Fitting a Nanobody to a Surface of Mixed Grease and Charge

A binding site that is neither wholly greasy nor wholly charged poses an awkward problem. Its hydrophobic patches reward close, dry packing, while the charged side chains among them lose water on burial and need polar partners in return. The exposed backbone of a strand adds a third demand, because its hydrogen-bonding groups also need partners. The target here, a DUF5050 domain-containing protein from Bacillota, presents all three features to a nanobody, a single antibody domain that binds mainly through three loops, CDR1 to CDR3. The structures and the binding outcomes below are all computed, and none has been measured.

Target sequence: MEYGKVKNISFDKNILYIGDKNIVFEDEIFQVKIEDDKIYVLLDIKPKEKLTYDDCNNVFCYSGKGRKIWQIGVRPKGNPTVYTMINFDDKYLYANDFMGRRYYIDKNTGEIQGMMIAK

Starting nanobody: EVQLQASGGGLVQPGGSLRLSCAASGIVDNVLFTSWYRQAPGKQREVVATIMLRGLTLYQDSVEGRFTISRDMAKNTVYLQMNSLKPEDTAVYFCNAIFRGYEPKEYWGQGTQVTVSS

Computed backbone of the complex, before any changes:
């Protein structure tokens, strides 16, 4: 049985559509990246007087069947800010924050593996 | 297709104020993610401020409290109000926009020179 190919993936505002399933977020979706049966989602966090660490962990992974796999893991130190862009290569998912820090993410767990300053 | 036009630079004394404008043309709606960058002579380009699609604003530490990024949806224009200017704010300022989507597209405006004379 062939598996891992997902058809009809789309989003509108705060709703992710995976086939005939709807996943509703509390914030609007800014970016969606698709790798096989993994769907990476970056949220556009609404303004608040003070953002929490959880607000700043605005990257999620869903399966092609619409099951939540993970939310991005906690950063090692500091006062985090939201992520503003995601991408991936063969090895890692990458998540960039506002200040140009680029975090390397384990695709299966969402855990941060390292960080570099991106240009 | 989007085109960005940055303007409002100039020569100002320390402590002065300027307002930069980044006007977008083409098919533009509420999907823009806009940042201001600056580049001083001999230095790398650095981010100054960002306004997200839903209005969240983010600032580099060195300008927070002095600069304010804002947006006028009716004019498709993003502003950078720069107060309490210092000589170290001297740079060419660029605006940048990223469209929301599966493959976000990045657009850059031409720079506008800001000079704060000591």
């Amino acid at each position: 049985m062939e598996y891992g190919k997902v058809k009809n993936i789309s989003f509108d505002k705060n709703i992710l559509y995976i086939g005939d399933k709807n996943i509703v977020f509390e914030d609007e979706i800014f970016q969606v990246k698709i790798e096989d049966d993994k769907i990476y989602v970056l949220l556009d966090i609404k303004p608040k007087e003070k953002l929490t660490y959880d607000d700043c962990n605005n990257v999620f992974c869903y399966s092609g069947k619409g099951r939540k796999i993970w939310q991005i893991g906690v950063r090692p130190k500091g006062n985090p800010t939201v992520y503003t862009m995601i991408n991936f290569d063969d090895k890692y998912l990458y998540a960039n924050d506002f200040m140009g820090r680029r975090y390397y993410i384990d695709k299966n767990t969402g855990e941060i593996q390292g960080m570099m300053i991106a240009k | 297709e989007v085109q960005l036009q940055a303007s409002g630079g100039g020569l100002v004394q320390p402590g002065g104020s300027l307002r930069l404008s980044c006007a977008a043309s083409g098919i533009v709606d509420n999907v823009l993610f806009t940042s201001w960058y600056r580049q001083a002579p001999g230095k790398q380009r650095e981010v100054v401020a960002t306004i997200m699609l839903r209005g969240l604003t983010l600032y580099q530490d060195s300008v927070e409290g002095r600069f304010t990024i804002s947006r006028d949806m009716a004019k498709n224009t993003v502003y950078l109000q720069m107060n309490s200017l210092k000589p170290e704010d001297t740079a060419v300022y660029f605006c940048n926009a990223i469209f929301r989507g599966y493959e976000p597209k990045e657009y850059w405006g031409q720079g506008t020179q800001v000079t704060v004379s000591s």

Residues are numbered sequentially along each chain as shown, not by an antibody scheme.

On the target, F11, F30, V32, T84 and M85 lie in strands, and P47, L51, V82, F98 and M99 in loops. Charge comes from E28, D44 and K46. In the starting model, the binder's CDR2 covers much of this ground: L58 and T50 meet F98, L56 sits against P47, L51 and V82, and R54 lies among E28, D44 and K46. From CDR3, R100 forms a salt bridge with E28, and the backbone of G101 hydrogen-bonds to that of F30. F33 in CDR1 covers F30 and T84. Each candidate below is compared with the running best, which at first is this starting design.

1. The first candidate carries R54K, in CDR2, and it is predicted to bind the target far worse. The arginine packs against the target's E28, D44 and K46, and its backbone hydrogen-bonds to D44. With lysine, the model finds no dependable placement for the residue. The positive charge survives the swap, so charge alone probably does not satisfy this spot. The starting design stays the running best.

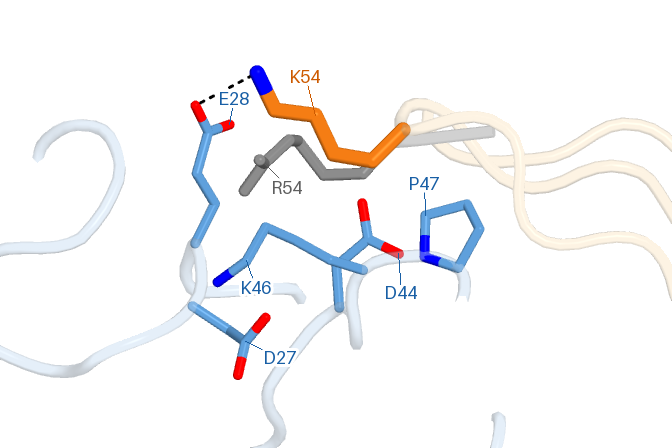
Close-up of R54K, with the old side chain in gray, the new one in orange, and the target's D27, E28, D44, K46 and P47 in blue. Throughout, dashed lines are the polar contacts of just the one model drawn; the discussion ignores those that don't recur across predictions.

2. Engineered into the running best, the G55L swap, also in CDR2, is predicted to loosen binding greatly. The glycine only grazes the target's P47, and so does the leucine. Nearby, the binder's M52 moves its packing from T84 to D44, while G101 gains a backbone hydrogen bond with V32. These modest changes do not account for so large a loss. The glycine is kept.

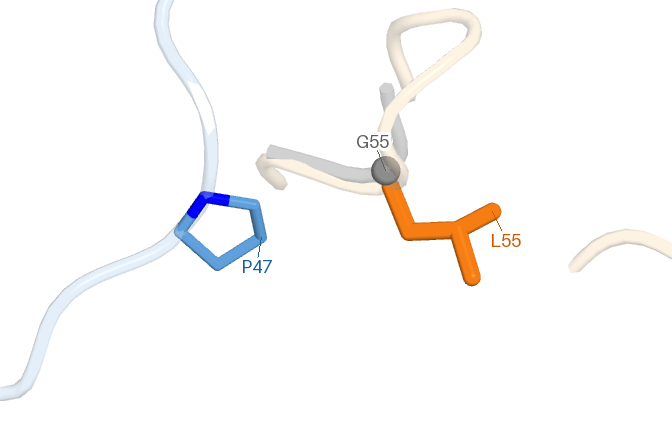
Close-up of G55L beside the target's P47.

3. Predicted affinity following M52F/R54S/Y102V turns out about unchanged. In CDR2, F52 keeps the methionine's contact with the target's T84 and adds D44 and V82. S54 gives up the arginine's packing but keeps the backbone hydrogen bond to D44, and its side chain adds hydrogen bonds to D44 and to the backbone of I45. In CDR3, V102 still packs on F11 and V32 but loses the tyrosine's hydrogen bond to the backbone of F11. Gains and losses may offset one another, though the three swaps cannot be judged separately. None is carried forward.

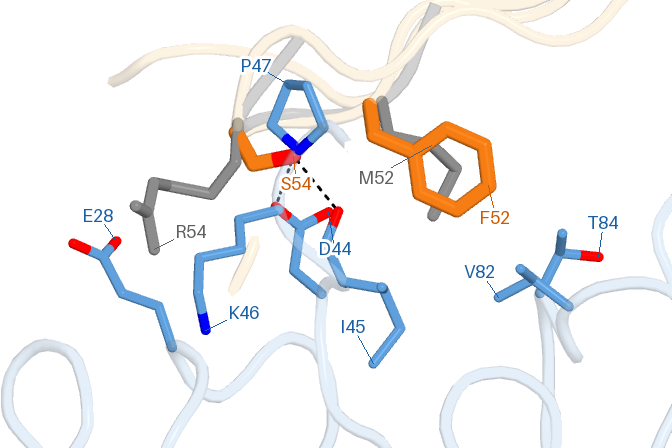
Close-up of M52F and R54S, with the target's E28, D44, I45, K46, P47, V82 and T84.

4. The binder with L58H is predicted to fall far short of the running best. L58, in CDR2, packs on the aromatic ring of the target's F98, and the histidine that replaces it has no reliable modelled position. A likely reason is that a more polar side chain is a poor substitute for leucine against a greasy ring. The leucine stays.

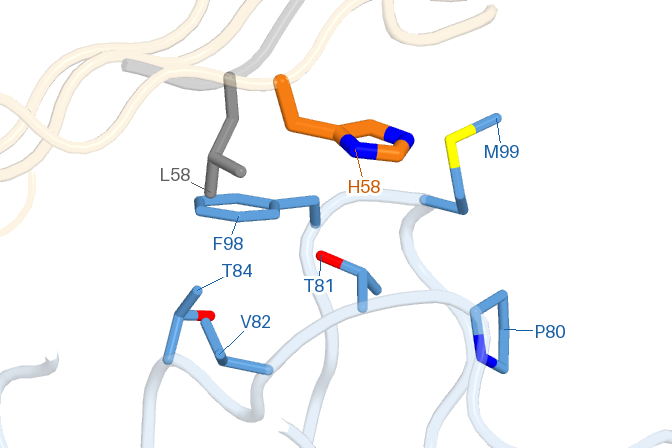
Close-up of L58H, with the target's P80, T81, V82, T84, F98 and M99.

5. With L32M, in CDR1, the candidate is predicted to bind the target far better, and it becomes the running best. Neither the leucine nor the methionine holds a steady contact with the target. The visible changes lie elsewhere: the binder's M52 now packs on V82, and G101 gains a backbone hydrogen bond with V32. These may contribute, but they hardly explain the size of the gain.

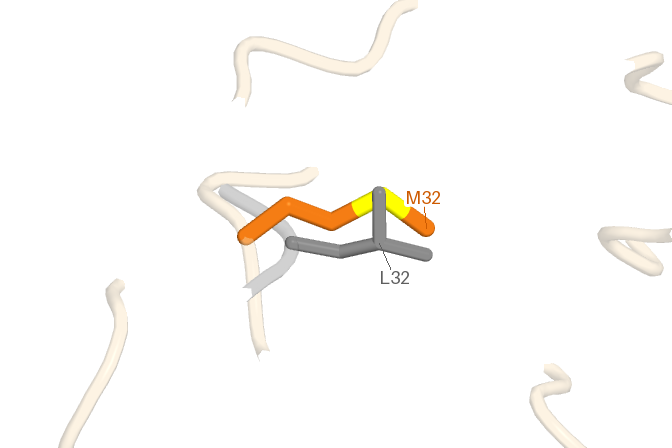
Close-up of L32M, where no target residue is close enough to be drawn.

6. Put into the running best, P104E, in CDR3, is predicted to leave binding roughly as it was. The proline packs on the target's Q31, whereas the glutamate packs on M85 and hydrogen-bonds to N87. The binder's neighboring E103 loses its salt bridge with K33, and L53 loses its packing on F30. The new polar contact probably makes up for what is lost. P104 remains.

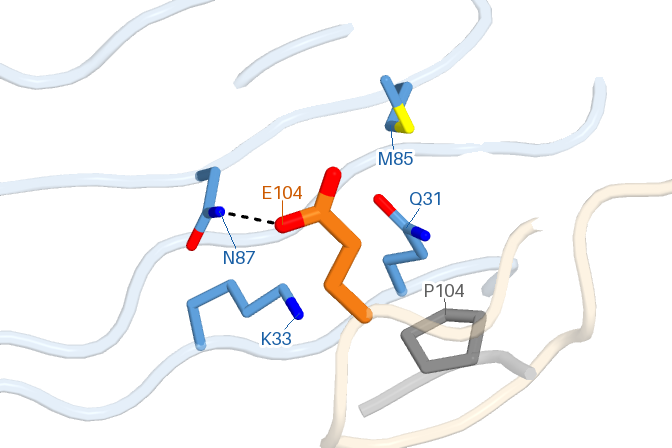
Close-up of P104E, with the target's Q31, K33, M85 and N87.

7. Predicted affinity following G55L, now tried alongside M32, turns out much lower. Residue 55 again does no more than brush the target's P47, before and after. This time the binder's L53 loses its backbone hydrogen bond to D44, and R100 loses its hydrogen bond to the backbone of I29. The added bulk may disturb the loop rather than the contact at P47 itself. G55 is retained.

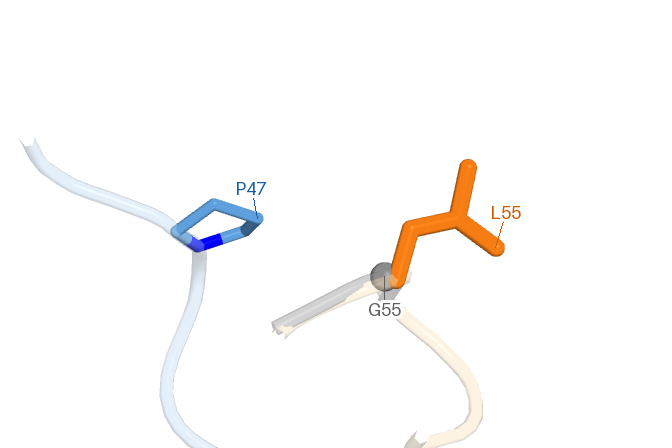
Close-up of G55L in the design that carries M32, beside the target's P47.

8. The binder with F33I/Y59I/R100E is predicted to do far worse than the running best. In CDR1, I33 keeps the phenylalanine's packing on the target's F30 but not on T84. In CDR2, residue 59 merely skims F98 in either form. In CDR3, R100 packs on F11 and F30, pairs with E28 and hydrogen-bonds to the backbone of I29; E100 keeps only the packing on F30. Placing a negative charge near E28 is a plausible cause of harm, but the three swaps are not separated. All are dropped.

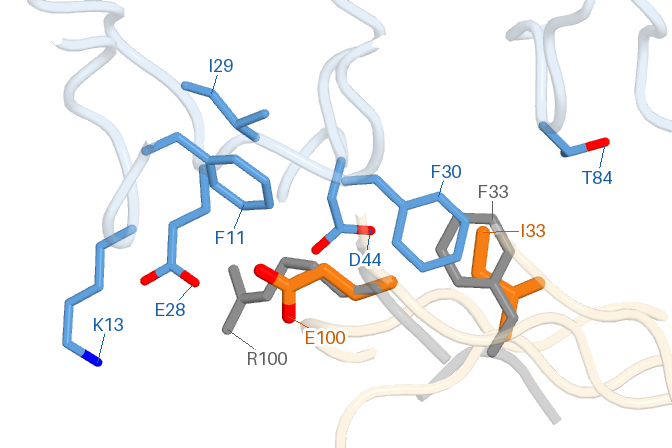
Close-up of F33I and R100E, with the target's F11, K13, E28, I29, F30, D44 and T84.

9. The candidate with G101A, in CDR3, is predicted to bind the target far worse. The glycine's backbone hydrogen-bonds to the backbones of the target's F30 and V32, and the alanine holds neither bond. The binder's R100 also loses its hydrogen bond to the backbone of I29, and Y102 its packing on V32. Even one methyl group may be too much where the two backbones meet. G101 stays.

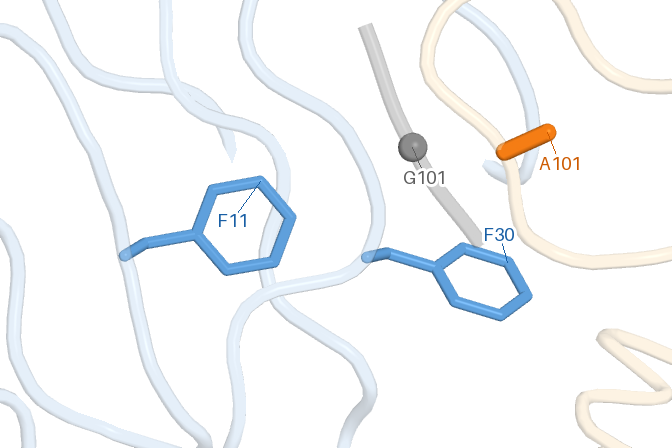
Close-up of G101A, with the target's F11 and F30.

10. At the same position, G101Y in the running best is also predicted to weaken binding severely. Both backbone hydrogen bonds, to the target's F30 and V32, disappear again, and the tyrosine finds no steady contact of its own. The binder's M32 picks up packing on F30, but L53 loses both its packing on D44 and its backbone hydrogen bond there. A large side chain probably keeps the backbones apart. The glycine is kept once more.

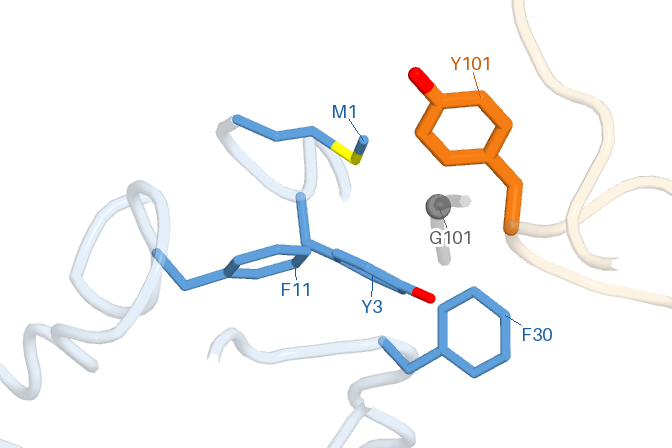
Close-up of G101Y, with the target's M1, Y3, F11 and F30.

11. Predicted affinity following L58R turns out far lower. The leucine's packing on the target's F98 is lost, and the arginine has no trustworthy modelled position. A charged side chain likely pays too much to leave water beside a hydrophobic ring. L58 remains in the running best.

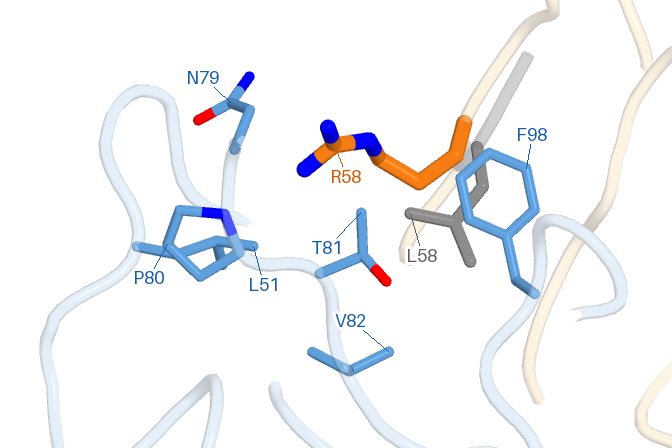
Close-up of L58R, with the target's L51, N79, P80, T81, V82 and F98.

12. The binder with M52Y/G55F/L56I, all in CDR2, is predicted to trail the running best by a wide margin. Beforehand, M52 packs on the target's V82, G55 lightly touches P47, and L56 packs on P47, L51 and V82. Afterward, none of the three new residues has a dependable placement. Two added aromatic rings may overfill the loop, but the combination does not show which swap does the damage. All three are rejected.

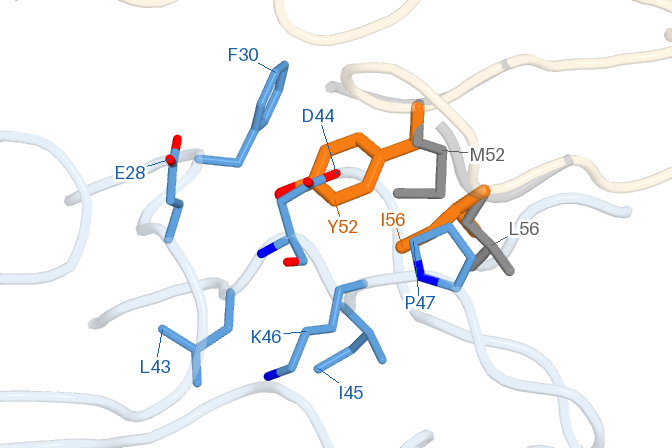
Close-up of M52Y and L56I, laid onto the earlier design's pose, with the target's E28, F30, L43, D44, I45, K46 and P47.

13. The candidate with M52L alone is predicted to bind the target better, and it becomes the running best. The methionine packs on the target's V82, while the leucine makes only light contact with D44, V82 and T84. Fewer firm contacts would not suggest a gain, so the modelled contacts leave this improvement unexplained.

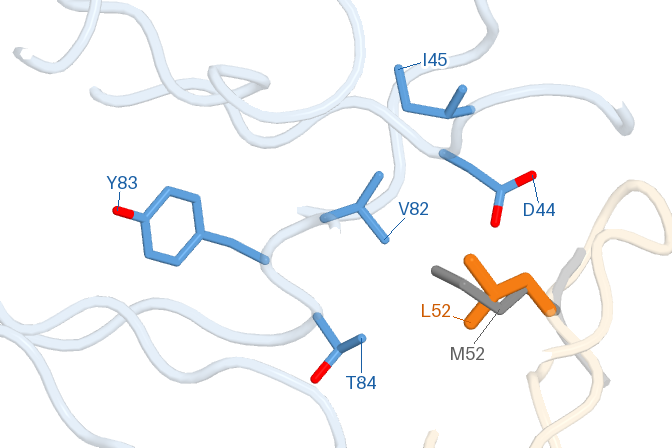
Close-up of M52L, with the target's D44, I45, V82, Y83 and T84.

14. Engineered into the running best, Y102F, in CDR3, is predicted to preserve binding at about the same level. The tyrosine packs on the target's F11 and V32; the phenylalanine keeps both and adds I9 and I34. The swap removes only a hydroxyl, which makes no hydrogen bond to the target in this running best, so the aromatic ring may well do most of the work. Y102 is kept.

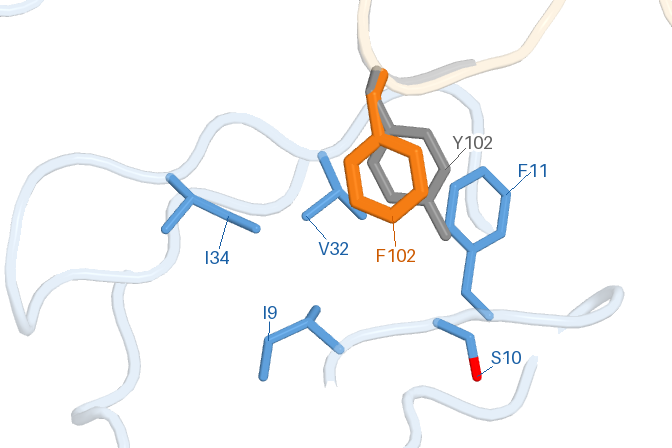
Close-up of Y102F, with the target's I9, S10, F11, V32 and I34.

15. Predicted affinity following D29S, in CDR1, turns out about unchanged. Neither the aspartate nor the serine has a steady contact with the target, so losing the negative charge probably matters little here. D29 stays in place.

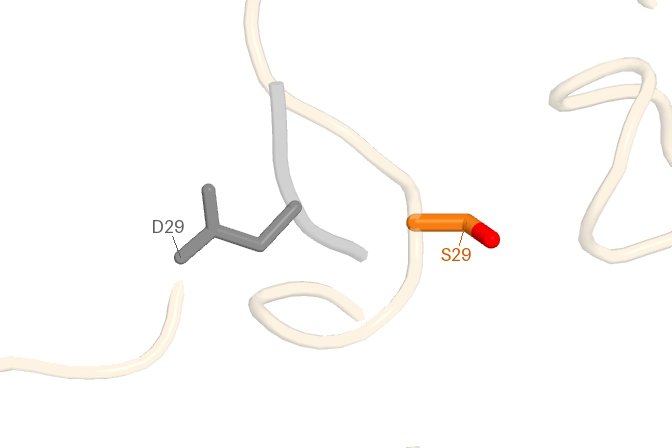
Close-up of D29S, with the old binder laid onto the new pose and no target residue close enough to be drawn.

16. The binder with L53K/R54S/F99V is predicted to outbind the running best, and it replaces it. In CDR2, L53 packs on the target's F30 and D44 and has a backbone hydrogen bond to D44; K53 only skims both residues. R54 gives up its salt bridge with E28, but S54 keeps the backbone hydrogen bond to D44, and its side chain hydrogen-bonds to D44 and to the backbone of I45. In CDR3, F99 slightly touches F30, and V99 has no steady contact. Elsewhere, the binder's L52 gains packing on F30, while R100 loses its salt bridge with E28. A small polar side chain seems well suited to D44, though the gain belongs to the three swaps together.

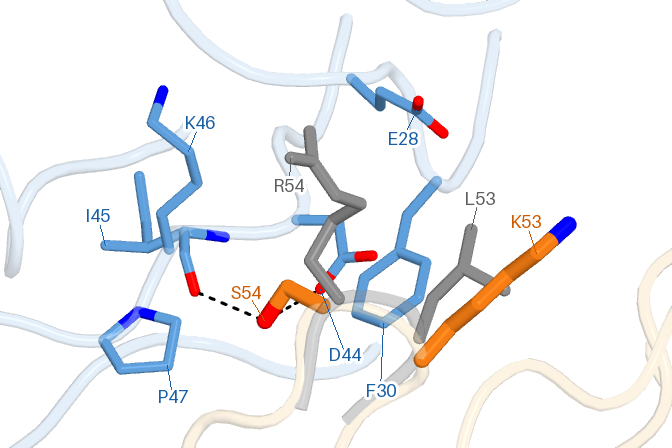
Close-up of L53K and R54S, with the target's E28, F30, D44, I45, K46 and P47.

This last candidate is the best overall, and it is predicted to bind far better than the starting design. It carries L32M, M52L, L53K, R54S and F99V.

Final nanobody: EVQLQASGGGLVQPGGSLRLSCAASGIVDNVMFTSWYRQAPGKQREVVATILKSGLTLYQDSVEGRFTISRDMAKNTVYLQMNSLKPEDTAVYFCNAIVRGYEPKEYWGQGTQVTVSS

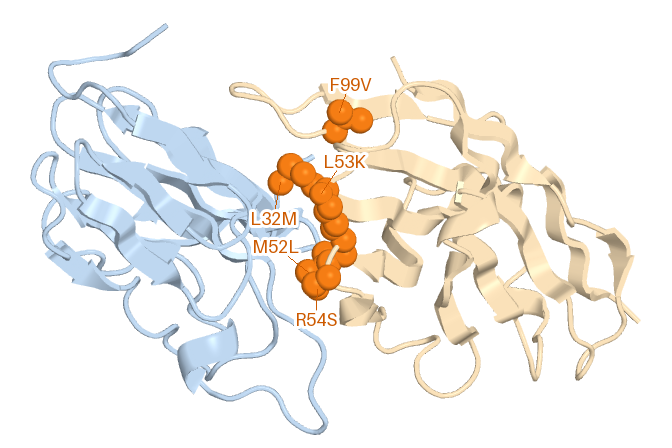
The whole final complex, with the target in pale blue, the binder in pale orange, and the side chains that differ from the start as orange spheres.

What this target wants from a binder, as far as the predictions go, is a compact CDR2 and a CDR3 that can approach a strand closely. At 58 they favor leucine against the target's F98, and both histidine and arginine fare badly there. At 55 they favor glycine: leucine fails in two backgrounds, and phenylalanine appears only in a failed combination. At 101 they again favor glycine, since alanine and tyrosine both cost the backbone hydrogen bonds to the target's strand.

Position 54 faces D44 and suits a small polar side chain. Serine appears in one neutral and one improved combination, never alone, while lysine in place of the original arginine is strongly disfavored. At 52, leucine is the best supported choice; phenylalanine and tyrosine were tried only in combinations, which did not improve binding. Methionine at 32 is strongly favored, and in the final model it packs on F30 and Q31, a contact absent when it was introduced.

L56, against P47, L51 and V82, and F33, against T84 and M85, look worth keeping as hydrophobic anchors, though neither was tested alone. R100 hydrogen-bonds to the backbones of I29 and F30 in the final model, and a negative charge there is a risk, seen only in combination. Positions 29, 102 and 104 tolerate the single swaps tried, so they offer room for change but no demonstrated gain. Above all, the predictions advise against bulk at the two glycines and polarity against F98.